Researcher: The target is the bacterial large ribosomal subunit protein uL6.

Target sequence: MSRVGKKIITIAEGVDVQIHDREITVKGPRGSLGLIFDQCLQMKVADKILTIATTDPKDLEKKTKMLWGLTRNLVGNMVLGVTKGFEKKLEIQGVGYRANSGKDNKLNLELGFSHPIEYLIPDGIEIKVEKNMIIVTGIDKQKVGQVSAEIRAFRPPEPYKGKGIRYADEYVRRKAGKKATTEGAK

Starting binder: GKEAELEEIEKIFDELIDKLIGIYKIAKAKAKDKKEKEKAQKIFIKIYAKIMKKKYKLLEEVLNQ

In silico complex, binder last:
Amino acid sequence: MSRVGKKIITIAEGVDVQIHDREITVKGPRGSLGLIFDQCLQMKVADKILTIATTDPKDLEKKTKMLWGLTRNLVGNMVLGVTKGFEKKLEIQGVGYRANSGKDNKLNLELGFSHPIEYLIPDGIEIKVEKNMIIVTGIDKQKVGQVSAEIRAFRPPEPYKGKGIRYADEYVRRKAGKKATTEGAK
Amino acid sequence: GKEAELEEIEKIFDELIDKLIGIYKIAKAKAKDKKEKEKAQKIFIKIYAKIMKKKYKLLEEVLNQ
Repeated sequence: MSRVGKKIITIAEGVDVQIHDREITVKGPRGSLGLIFDQCLQMKVADKILTIATTDPKDLEKKTKMLWGLTRNLVGNMVLGVTKGFEKKLEIQGVGYRANSGKDNKLNLELGFSHPIEYLIPDGIEIKVEKNMIIVTGIDKQKVGQVSAEIRAFRPPEPYKGKGIRYADEYVRRKAGKKATTEGAK
Repeated sequence: GKEAELEEIEKIFDELIDKLIGIYKIAKAKAKDKKEKEKAQKIFIKIYAKIMKKKYKLLEEVLNQ
């Protein structure tokens, strides 16, 4: 029995969920996602509530519990993705470092090399650039994270100069270098 | 000193990355379709990440001296 798998999923207004055989399709304002789930699980939609249970109530196997929790999390993310979407913000720091949108769904990164880096934006991902901020959005949480990680990897924050591309939600982490005092050893 | 060593590491690796970017741009220009361009990008990102990991490891080793 997975405690995560038991957690119900409330179907938000504007979301349509269809289950056929072993496939769940989630449609919402931002798009549509599908997932094929294992035979050890079954899904029901009633009164705007999606529930996931084991097909055999006596199935107590560890693999079934893992798949139950994983599948519930994936479907929950699908509902969130098609309604609110997922977003990661990146911040470029460094004189002469910049990003801009290119033609044909590309992101151009000027990171101090002789040539800019052209990043081809995958299907289902949108990237906006606002000054030194790179905003990655999409309905697929994993894909948003992967694309954001790839962009950051082109110039991760340097260990001594601090130049590079960092996650904007690392703002707490930029303060995480807090020394014992405000000025510390200085 | 440390600053000179750090700067030398930066220069060597940035020159290597710049050459890799050049190779990547040529590979994309010769690609016949979108799938070939995406394949070239995946290879470029893999190699790029390995080089940067090595660079940052060396920088950290100097900083910890």

Modeller: Every structure and binding outcome here is computed, not measured.

Researcher: In the binder's first helix, Ile21 rests against target Phe113 and Ile117. In the second, Gln41 lies against target Tyr119 and Leu120, hydrogen-bonding to the Leu120 backbone. Is binding preserved in the I21F/Q41F variant?

Modeller: No, it's predicted to fall sharply. The binder has no reliable placement, so new contacts can't be read. The rings may be too bulky, and phenylalanine can't make glutamine's hydrogen bond, but neither change can be blamed alone.

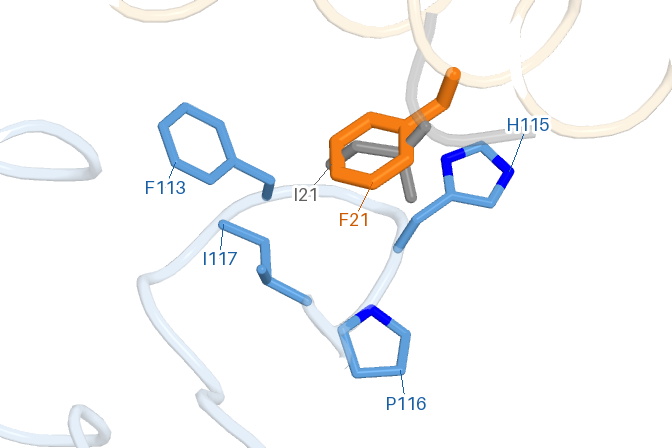
I21F beside target Phe113, His115, Pro116 and Ile117, with the old side chain gray, the new one orange and target residues blue. The close-ups each come from a single predicted structure, whose polar contacts are dashed; the text counts only contacts that most of the models share.

Researcher: Characterise the effect of Q41M, at that same glutamine.

Modeller: Unfavourable: predicted binding suffers. Methionine still meets target Tyr119 and Leu120, but the backbone hydrogen bond is gone. Similar reach apparently can't make up for the missing amide.

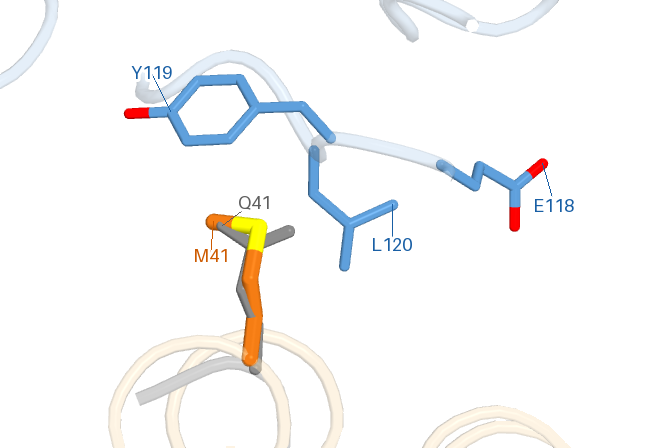
Q41M beside target Glu118, Tyr119 and Leu120.

Researcher: In the binder's second helix, Ile45 touches target Tyr119, Glu150 and Phe154, and Lys55 sits near the like-charged target Arg155. What happens in the I45Y/K55R variant?

Modeller: Predicted binding drops steeply. Tyr45 touches target Glu150 and Ala153, leaving both aromatic partners. Arg55 gains a salt bridge to target Glu158 but stays near Arg155. Binder Glu10 pairs with target Lys161, while binder Tyr56 loses its hold on target Pro156 and Glu158. The new salt bridges seem not to repay the lost packing, though the changes aren't separated.

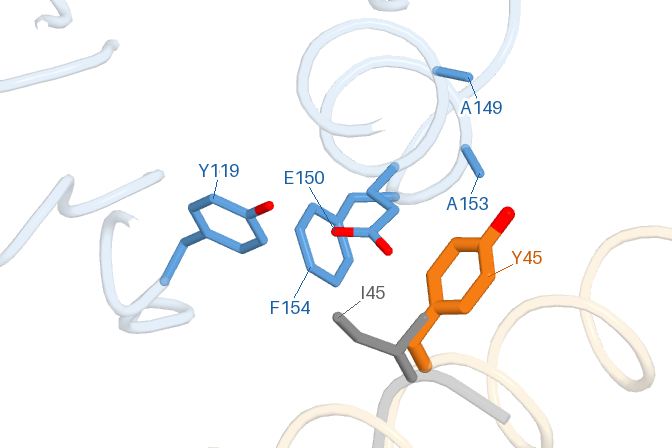
I45Y beside target Tyr119, Ala149, Glu150, Ala153 and Phe154.

Researcher: Binder Asp18, in the first helix, lies against target Phe113 and Ser114, hydrogen-bonding to that serine's side chain and backbone. Is binding preserved with D18S?

Modeller: No, the prediction is that it's reduced. Ser18 keeps the hydrogen bonds but loses the packing, so aspartate's extra size, or perhaps its charge, seems to matter.

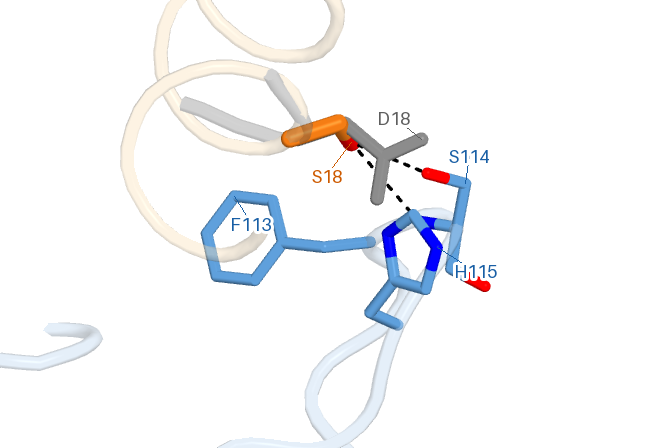
D18S beside target Phe113, Ser114 and His115.

Researcher: Characterise the effect of Q41L, replacing the glutamine that bonds to the target's Leu120 backbone.

Modeller: Strongly unfavourable: modelled binding suffers badly. Leucine contacts target Tyr119 and Leu120 without the hydrogen bond. It fares worse than methionine, possibly because a branched side chain adapts less easily.

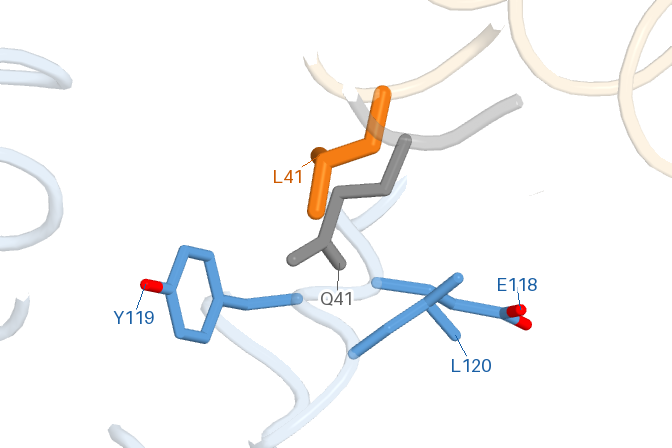
Q41L beside target Glu118, Tyr119 and Leu120.

Researcher: What happens when that glutamine becomes valine, in Q41V?

Modeller: Binding likely goes far down, and the predicted placement is too uncertain to show contacts. Valine is short, nonpolar and less comfortable in helices, any of which could contribute.

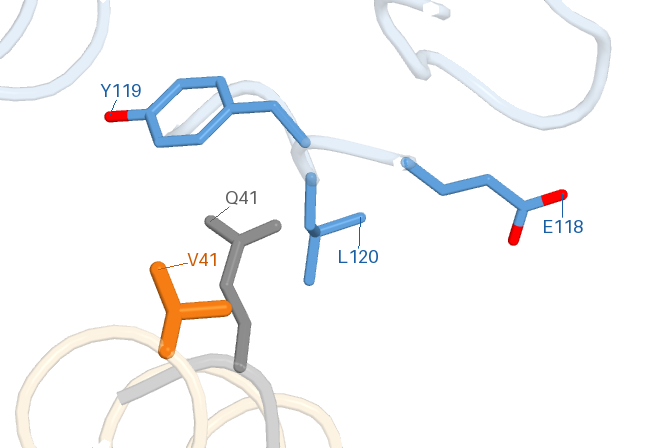
Q41V beside target Glu118, Tyr119 and Leu120.

Researcher: Binder Asp14, in the first helix, touches target Phe113 and forms a salt bridge with Arg155. Binder Leu59, in the second, covers target Pro159 and Tyr160. Is binding preserved with D14F/L59M?

Modeller: Yes, essentially preserved in the prediction, so the starting design remains the baseline. Phe14 still touches target Phe113, and Met59 shifts to target Glu158 and Pro159. Binder Glu10 leaves target Tyr160 and the like-charged Glu158 to take over the Arg155 salt bridge, which may offset the losses.

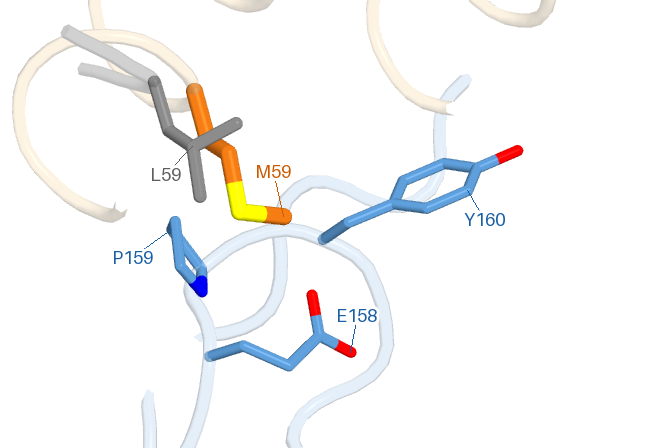
L59M beside target Glu158, Pro159 and Tyr160.

Researcher: Characterise the effect of D14E, lengthening the acid that pairs with target Arg155.

Modeller: Unfavourable: computed binding weakens. Glu14 keeps both the salt bridge and the contact with target Phe113, so the contacts don't explain the loss.

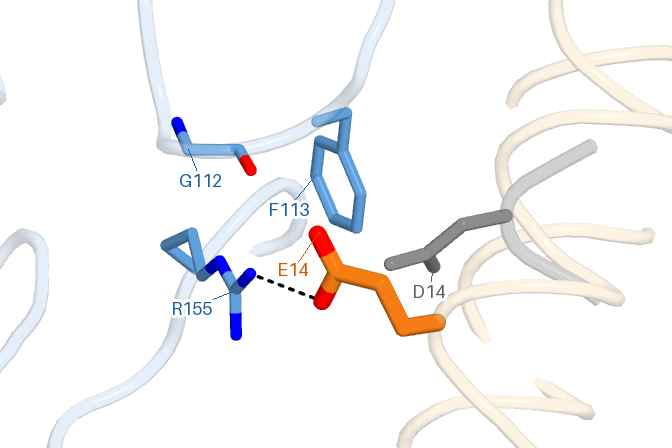
D14E beside target Gly112, Phe113 and Arg155.

Researcher: In the binder's first helix, Glu5 has no lasting target contact, while Tyr24 hydrogen-bonds to the backbone of target Glu118. What happens in the E5K/Y24Q variant?

Modeller: Predicted binding goes up, and this becomes the baseline. Neither new residue holds a steady contact. Binder Lys28 gives up its salt bridge with target Glu118 and settles against Leu120. Removing the ring may make room for that shift, but the contacts give no clear explanation, and either change could be responsible.

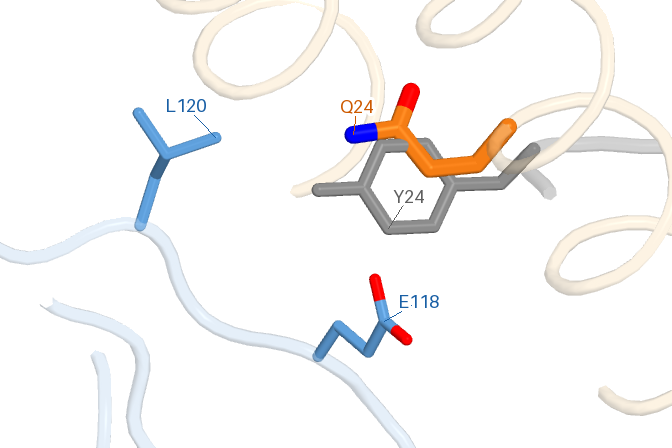
Y24Q beside target Glu118 and Leu120.

Researcher: In the binder's second helix, Phe44 sits against target Ile117 and Phe154, and Leu59 against target Pro159 and Tyr160. Is binding preserved with F44Y/L59N?

Modeller: No, it's expected to be reduced. Both new residues lose steady contact. Binder Met52 reaches target Pro156, but binder Tyr48 loses its contact with target Ile117 and its hydrogen bond to the Phe154 backbone. Added polarity probably suits these nonpolar patches poorly, though each change's share is unknown.

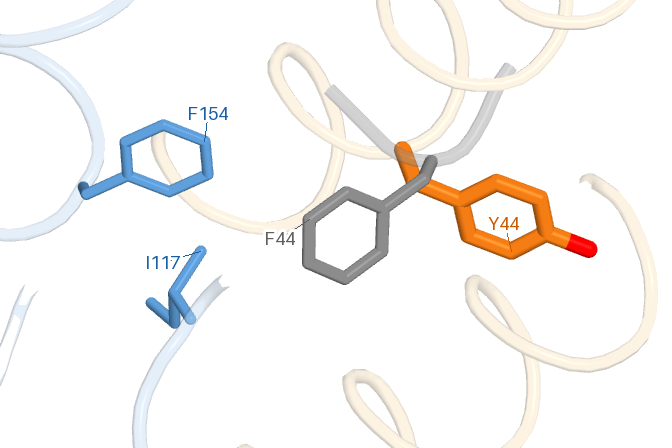
F44Y beside target Ile117 and Phe154.

Researcher: Characterise the effect of D14K, reversing the charge that faces target Arg155.

Modeller: Neutral: predicted binding is about unaltered, and the baseline stands. Lys14 loses the salt bridge, still touches target Phe113 and hydrogen-bonds to Ser114. Binder Leu6 gains contact with target Tyr160, while binder Asp18 leaves Phe113. Together with the Phe14 variant, this suggests the salt bridge from this position is dispensable.

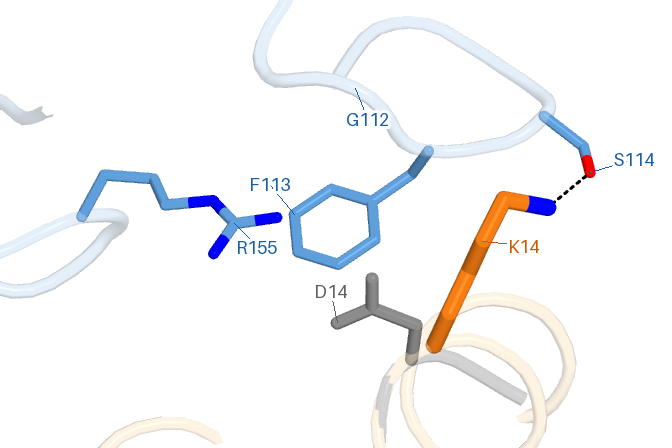
D14K beside target Gly112, Phe113, Ser114 and Arg155.

Researcher: Binder Tyr48, midway along the second helix, contacts target Phe113, Ile117 and Phe154 and hydrogen-bonds to the Phe154 backbone. What happens with Y48H?

Modeller: Binding likely goes up, and the change joins the baseline. His48 keeps both phenylalanine contacts and the hydrogen bond but lets go of target Ile117. Binder Met52 gains target Pro156, while binder Phe44 disengages from Ile117 and Phe154. A smaller ring that can still donate a hydrogen bond may let the helix seat better.

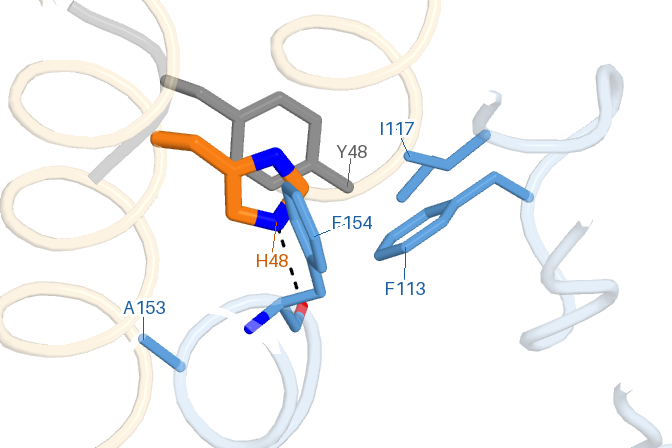
Y48H beside target Phe113, Ile117, Ala153 and Phe154.

Researcher: Binder Gln41 still bonds to the target's Leu120 backbone, and Ala49, on the same helix, only grazes target Ala153. Is binding preserved with Q41F/A49T?

Modeller: No, modelled binding is reduced. Phe41 spreads over target Glu118, Tyr119 and Leu120, and Thr49 meets target Ala153. But the Leu120 hydrogen bond goes, as do those from binder Glu10 to target Tyr160 and from binder Asp18 and Lys28 to the target backbone. Extra packing seems a poor trade for them. Losing glutamine fits the earlier results, though threonine's part isn't isolated.

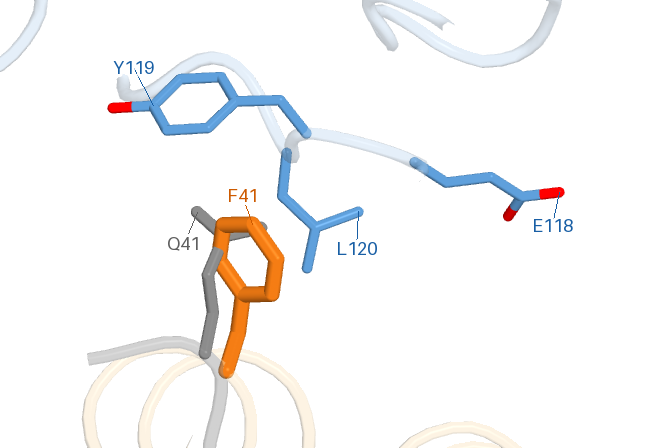
Q41F beside target Glu118, Tyr119 and Leu120.

Researcher: In the binder's first helix, Glu3 makes no regular target contact and Lys25 just brushes target Pro116. Characterise the effect of E3R/K25R.

Modeller: Neutral: computed binding is much the same, so neither change is kept. Arg3 stays unengaged, and Arg25 hydrogen-bonds to the backbone of target Pro116. That bond may be too exposed to water to add much.

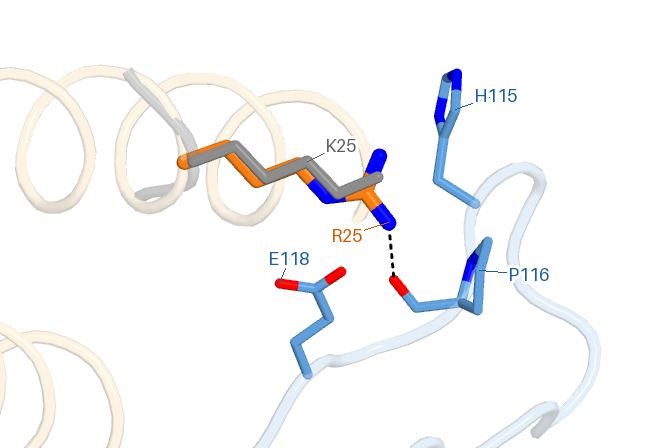
K25R beside target His115, Pro116 and Glu118.

Researcher: What happens with Q41D, putting an acid in place of the glutamine against target Tyr119 and Leu120?

Modeller: Binding likely goes down. Asp41 hardly reaches target Leu120 and makes no hydrogen bond to it, although binder His48 gains contact with target Ile117. Polarity alone seems insufficient: aspartate is shorter than glutamine and lacks its hydrogen-bond donor.

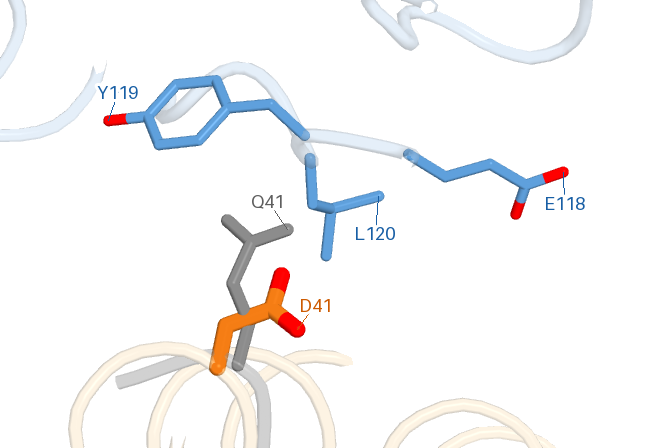
Q41D beside target Glu118, Tyr119 and Leu120.

Researcher: Ala31 lies in the loop between the binder's helices, without steady target contact. Is binding preserved with A31S?

Modeller: Yes, it's predicted to be essentially preserved, and the baseline stays. Ser31 doesn't engage the target either, which probably explains the indifference.

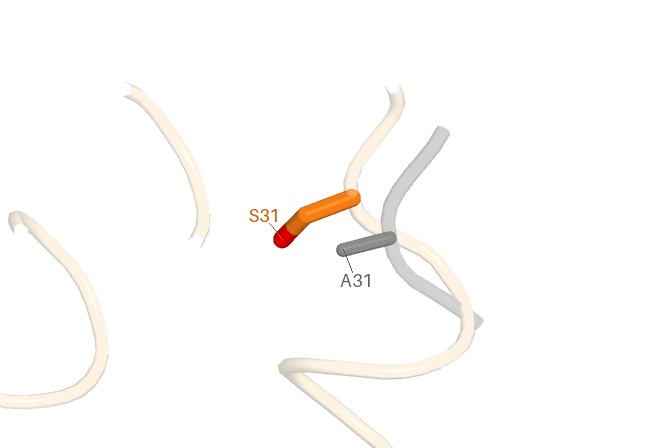
A31S, with no target residue near enough to be drawn.

Researcher: Which design comes out best overall?

Modeller: The one carrying E5K/Y24Q/Y48H. It is predicted to bind far better than the start, with a confidently modelled interface.

Final binder: GKEAKLEEIEKIFDELIDKLIGIQKIAKAKAKDKKEKEKAQKIFIKIHAKIMKKKYKLLEEVLNQ

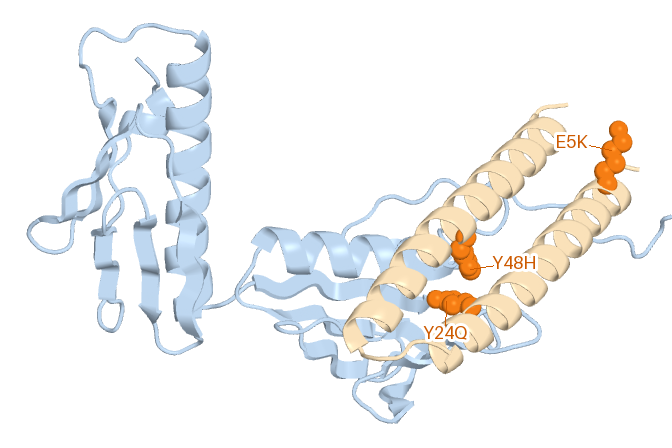
The whole final complex, with the target pale blue, the binder pale orange and side chains that differ from the start as orange spheres.

Researcher: What does this target want from a binder?

Modeller: The predictions favour nonpolar packing combined with hydrogen bonds to the target's backbone. The clearest preference is glutamine at binder position 41, bonding to target Leu120; every replacement tried fares worse. Histidine beats tyrosine at 48, against target Phe113 and Phe154, and aspartate beats serine at 18, beside target Ser114.

In the final model, binder Ile17 and Ile21 cover target Phe113, binder Ile45 meets target Tyr119 and Phe154, and binder Met52, Tyr56, Leu59 and Leu63 line the target loop from Pro156 to Tyr160. Lys5 and Gln24 are favoured as a pair, and position 14 tolerates lysine, though glutamate does worse.

On evidence from paired changes only, avoid large rings at 21 and 45 and added polarity at 44 and 59. An extra salt bridge or peripheral hydrogen bond is no guarantee of stronger predicted binding.